# A minibinder interface on a Mesorhizobium HicA family toxin

The binder covers the edge of a β-sheet, an adjoining helix and a lysine- and histidine-bearing loop on a type II toxin-antitoxin system HicA family toxin from Mesorhizobium. All structures and changes in binding described here are computed, and none is confirmed by measurement.

Target sequence: MPLIETNTRKIVTRLLRDGWVNVGGGKHEKYEHPERPEIMIIVPRHREQSPGVARSIARLAGWI

Starting 82-residue binder: SKITYTVNIKDFIKKAKKKGYSESEAIKVLKKYGKRKGDTYEFTMEADGNTVSLGGLEFVYDPDNDVDDMVDILFARAKKNQ

Each candidate makes substitutions in the working design, the best binder up to that point, and is compared with it.

## The target's helix face and histidine loop

The change of T to V at position 51 is predicted to hurt binding severely. T51, on binder strand 4, hydrogen-bonds to target S56 and rests against target L60, whereas the valine candidate cannot be placed reliably on the target. Valine has nearly the same shape but no hydroxyl, which suggests that the hydrogen bond helps seat the binder.

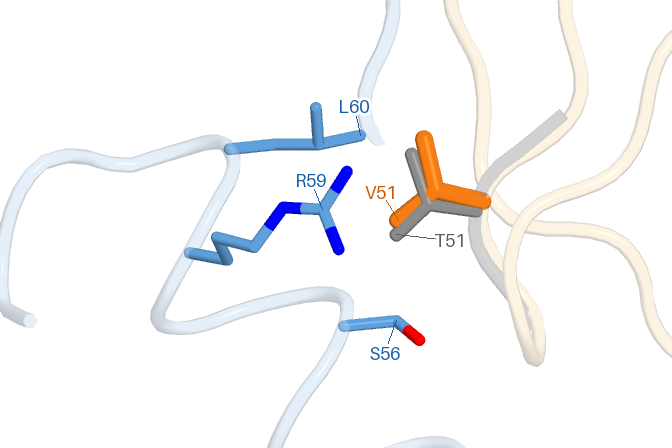
T to V at position 51 near target S56, R59 and L60, with the old side chain gray, the new one orange and target residues blue. Only one of the repeated predictions is pictured each time, with dashes for its possible hydrogen bonds; the text follows the consensus of the predictions, so the two can differ.

With N to R at position 65, the binder is expected to bind more weakly than the working design. This loop asparagine hydrogen-bonds to target H28, but arginine only grazes target I42, and binder D69 loses its bond to the H28 backbone. A long cation may fit poorly beside this basic loop.

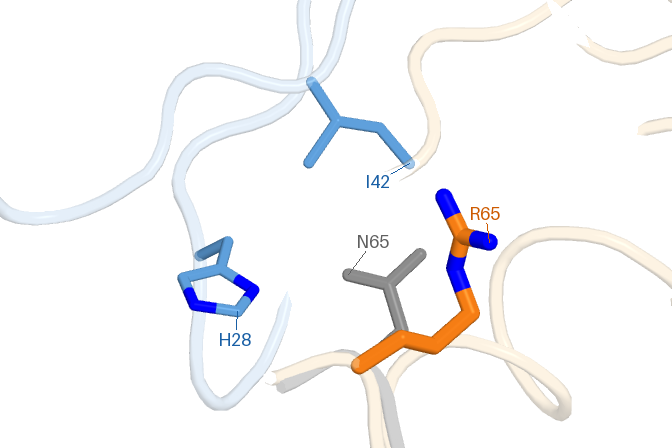
N to R at position 65, with target H28 and I42.

Mutating V to R at position 60 greatly compromises predicted affinity. The valine, on binder strand 5, nestles among target I41, I42, S56 and I57. Arginine lies instead against target P44, V53 and S56, and binder N50 loses its hold on the target helix. The largely hydrophobic site appears too tight for a long, charged side chain.

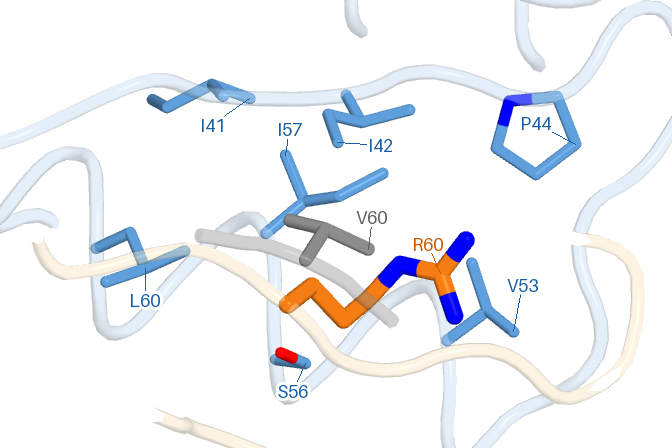
V to R at position 60, with target I41, I42, P44, V53, S56, I57 and L60.

Substituting D to E at position 48, Y to I at 61 and D to N at 64 sharply reduces computed affinity. Position 48 loses its salt bridge to target R59, and position 64 its backbone hydrogen bond to target K27, while 61 remains marginal to target V53. Binder N65 and D69 also lose bonds to target H28. No single substitution can be blamed.

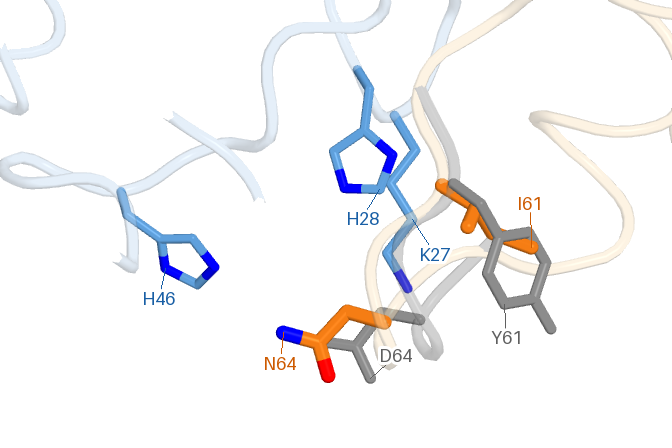
D to N at position 64 and Y to I at 61, with target K27, H28 and H46.

## The basic patch and the sheet edge

As a result of D to Y at position 69, predicted affinity falls steeply. D69, on binder helix 3, forms a salt bridge with target K30 and hydrogen-bonds to the backbone of target K27 and H28. Tyrosine only leans on target I42. New contacts elsewhere do not compensate, so a compact carboxylate seems to suit this patch.

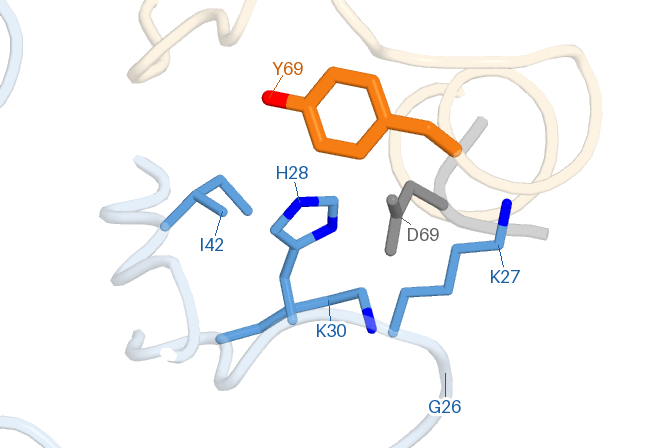
D to Y at position 69, with target G26, K27, H28, K30 and I42.

Changing T to L at position 51, L to K at 57 and D to V at 68 badly hurts modelled binding. Originally, L57 lies against target E38 and I39, and D68 skims target G26. The candidate has no dependable bound arrangement, so its contacts cannot be read. Losing the hydroxyl at 51 again may be explanation enough.

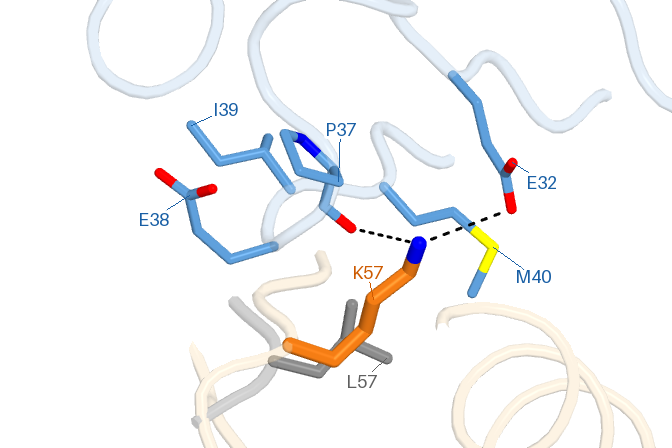
L to K at position 57, with target E32, P37, E38, I39 and M40.

The candidate with Y to W at position 61 is predicted to bind more strongly and becomes the working design. The loop tyrosine brushes target V53, and tryptophan makes no lasting target contact. Binder D62 now meets target V53 and D68 meets target K27, while other contacts lapse. The contacts do not explain the gain, which may be indirect.

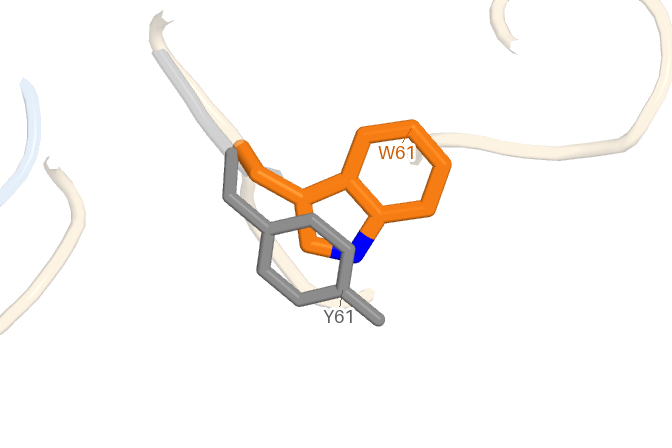
Y to W at position 61, with no target residue close enough to be drawn.

Mutating V to T at position 60, D to T at 62 and K to R at 79 boosts predicted affinity, and all three are carried forward. T60 keeps valine's branched shape and most of its packing, and hydrogen-bonds to the backbone of target M40 and I42. T62 eases away from target V53. R79, on helix 3, forms a salt bridge with target E32 that lysine did not, and binder D68 gains one with target K30. The credit cannot be divided. Binder N65 loses its bond to target H28, so that bond is apparently not essential.

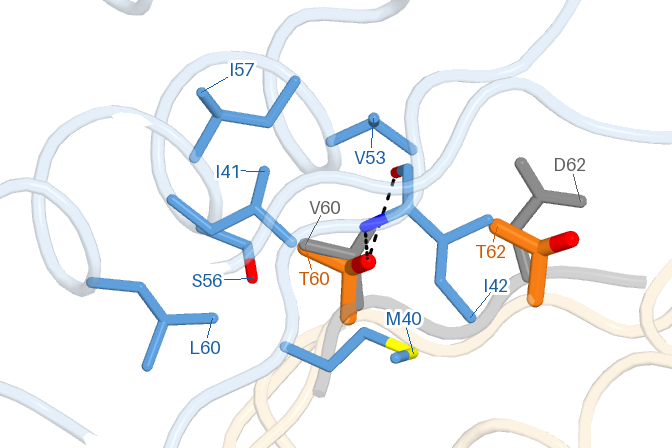
V to T at position 60 and D to T at 62, with target M40, I41, I42, V53, S56, I57 and L60.

Substituting K to G at position 19, D to S at 69 and R to E at 79 greatly reduces expected affinity. Glycine removes a positive charge from near target K30, but S69 hardly reaches target H28 and E79 cannot pair with target E32. Both binder D69 and D68 lose their salt bridges to K30, a plausible cost, although glycine might also weaken binder helix 1.

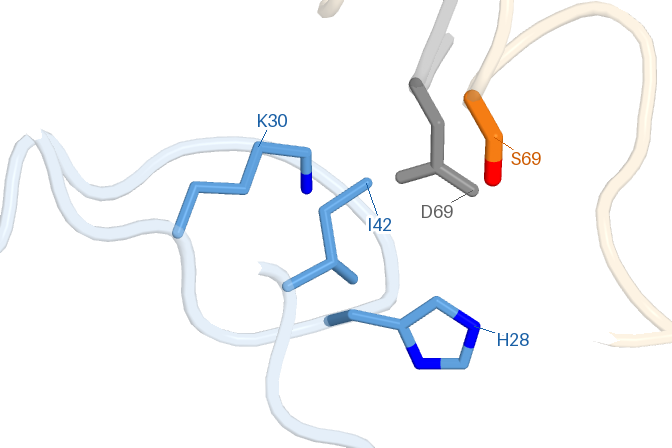
D to S at position 69, with target H28, K30 and I42.

## The paired strand and the acidic rim

With L to R at position 57 and T to N at 62, predicted affinity holds, and the working design is kept. Arginine, like leucine, only skirts target E38 and forms no salt bridge. N62 sits closer to target V53 than threonine does, without evident net benefit.

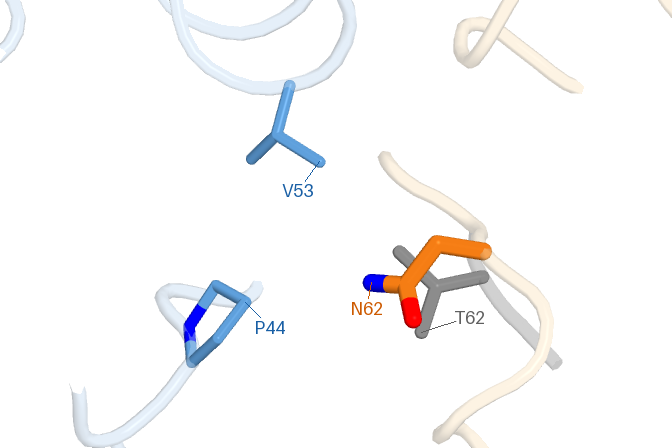
T to N at position 62, with target P44 and V53.

Changing E to K at position 58, D to S at 69 and R to Y at 79 is computed to hurt binding severely. K58 preserves the backbone pairing with target E38 and M40 and removes a negative charge beside E38. However, S69 gives up the bond to target H28 and the salt bridge to target K30, and Y79 drops the bridge to target E32. The recurring loss at 69 is a likely contributor.

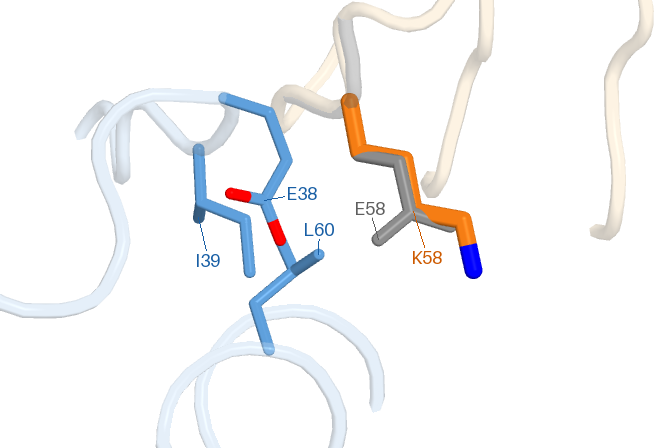
E to K at position 58, with target E38, I39 and L60.

The candidate with L to Y at position 57 and R to H at 79 is predicted to bind about as strongly as the working design, and is not adopted. The larger tyrosine settles against target E38 and M40, while histidine loses the salt bridge to target E32. Either these effects offset each other or neither matters much.

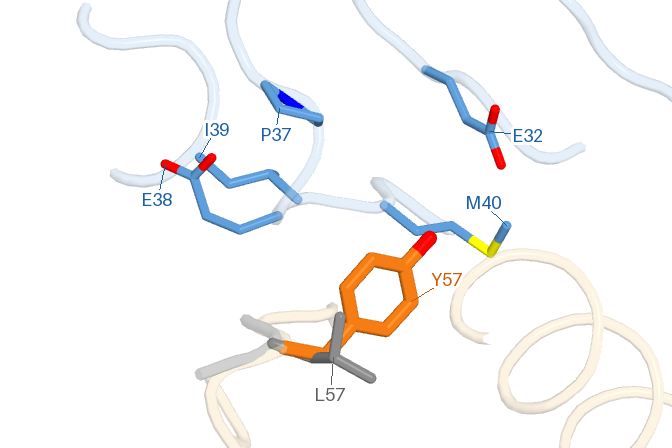
L to Y at position 57, with target E32, P37, E38, I39 and M40.

Mutating E to R at position 58 and K to L at 80 boosts modelled affinity, and this candidate becomes the working design. R58 keeps the backbone pairing, removes the like-charge encounter with target E38 and lies along target L60, although it approaches the positive target R59. L80 contacts target P37 and E38, where lysine contacted E32 and P37. Charge relief and nonpolar packing may both help, but neither substitution is isolated.

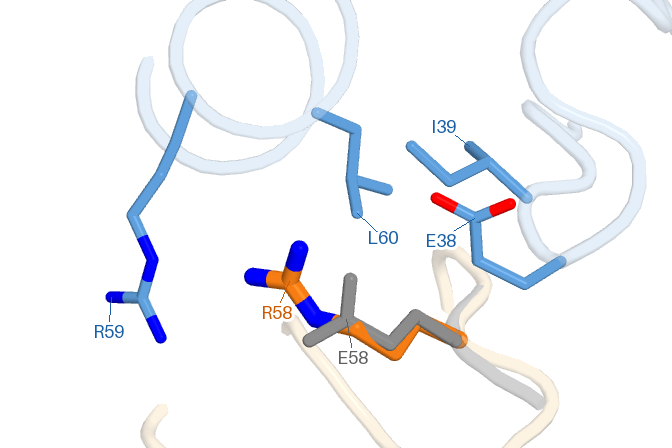
E to R at position 58, with target E38, I39, R59 and L60.

## The central pocket and the flanking charges

Substituting T to V at position 60, P to S at 63 and D to E at 64 is neutral for predicted affinity, and none is retained. Valine gives up the hydrogen bond to the target I42 backbone but nestles against target I41, I42 and I57. Position 63 stays clear of the target. E64 keeps the backbone bond to target K27 and adds a bond to target H46. Either small, branched residue appears acceptable at 60.

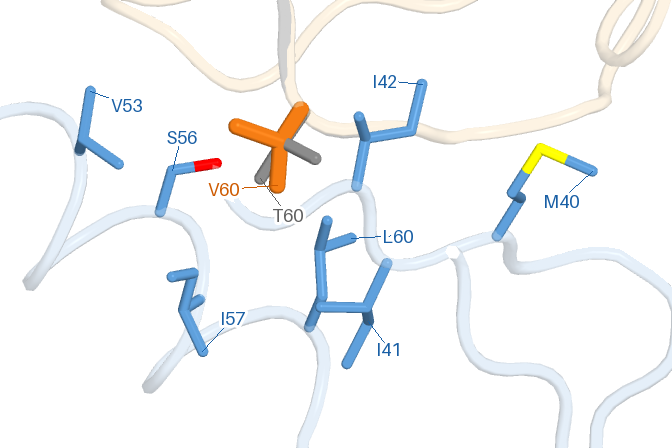
T to V at position 60, with target M40, I41, I42, V53, S56, I57 and L60.

As a result of D to V at position 68 and D to G at 72, expected affinity decreases. Both helix 3 aspartates form salt bridges with target K30. Valine retains contact only with target G26, glycine scarcely reaches target M40, and binder D66 loses its salt bridge to target K27. The basic patch probably benefits from clustered acids, though glycine may also loosen the helix.

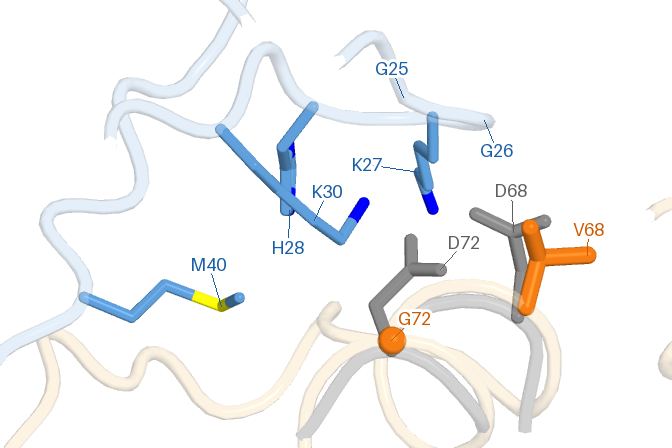
D to V at position 68 and D to G at 72, with target G25, G26, K27, H28, K30 and M40.

The change of D to Y at position 48 is predicted to be neutral for binding and is not carried forward. The salt bridge from binder strand 3 to target R59 disappears, and tyrosine makes no persistent contact in its place. The bridge thus seems dispensable here, and is a doubtful explanation for the earlier loss with glutamate at 48.

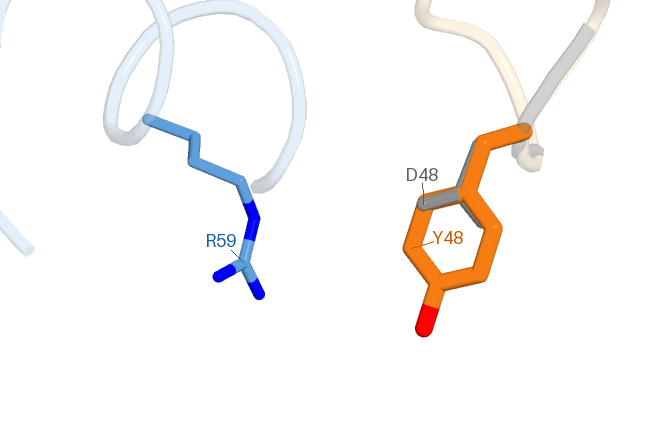
D to Y at position 48, with target R59.

With T to A at position 60, A to G at 76 and L to I at 80, the binder is expected to bind far more weakly, and the working design stands. Alanine loses the bond to target I42 and most of the packing around it. Position 76 remains marginal to target E32 and M40, and I80 only brushes target P37. An underfilled pocket is a plausible cause, but the helix 3 substitutions may contribute.

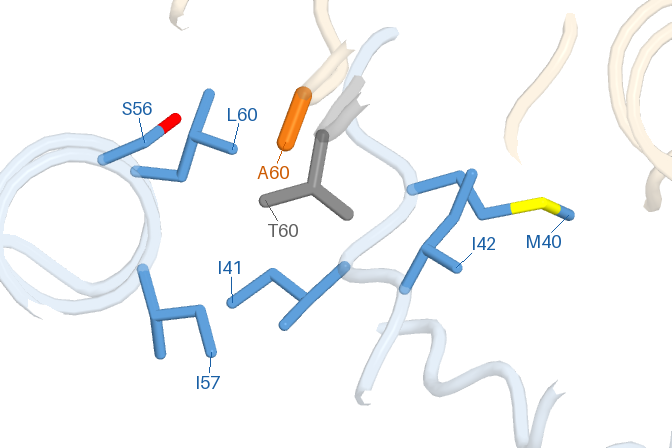
T to A at position 60, with target M40, I41, I42, S56, I57 and L60.

Mutating G to Q at position 56, R to L at 58 and D to Q at 69 severely compromises predicted affinity. In the working design, binder G56 is at the fringe of target E38, R58 pairs with the target strand, and D69 engages target H28 and K30. The candidate has no trustworthy placement. The result fits a need for charge at 69 but does not isolate it.

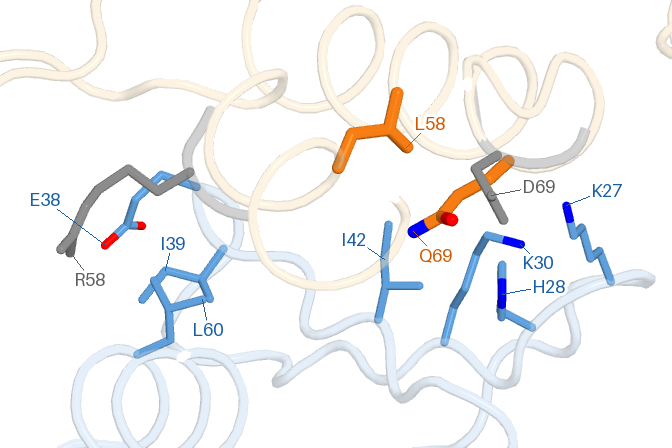
R to L at position 58 and D to Q at 69, laid onto the earlier design's pose, with target K27, H28, K30, E38, I39, I42 and L60.

## The whole interface

The best design carries R58, T60, W61, T62, R79 and L80 in place of the starting residues. It is predicted to bind far better than the starting binder, with a confidently modelled interface.

Final sequence: SKITYTVNIKDFIKKAKKKGYSESEAIKVLKKYGKRKGDTYEFTMEADGNTVSLGGLRFTWTPDNDVDDMVDILFARARLNQ

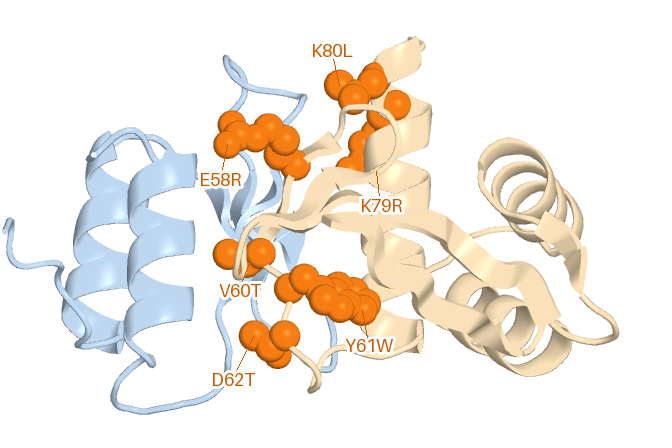
The final complex, with the target pale blue, the binder pale orange and side chains that differ from the start as orange spheres.

The predictions favor a binder that pairs its backbone with target E38 and M40 through position 58 and places a small, branched threonine or valine at 60, against target I42 and I57. They favor threonine at 51, bonding to target S56, and aspartate at 69, facing target H28 and K30, with support from aspartates at 68 and 72. Tryptophan at 61 is favored for reasons the contacts leave unclear. Arginines at 58 and 79 and leucine at 80 suit the rim around target E32, P37 and E38, though the evidence comes only from combined substitutions. Positions 48, 57 and 62 appear more tolerant.

The predictions argue against losing the hydroxyl at 51, removing the acids around target K30, and placing arginine at 60 or 65, and less certainly against shrinking position 60 to alanine.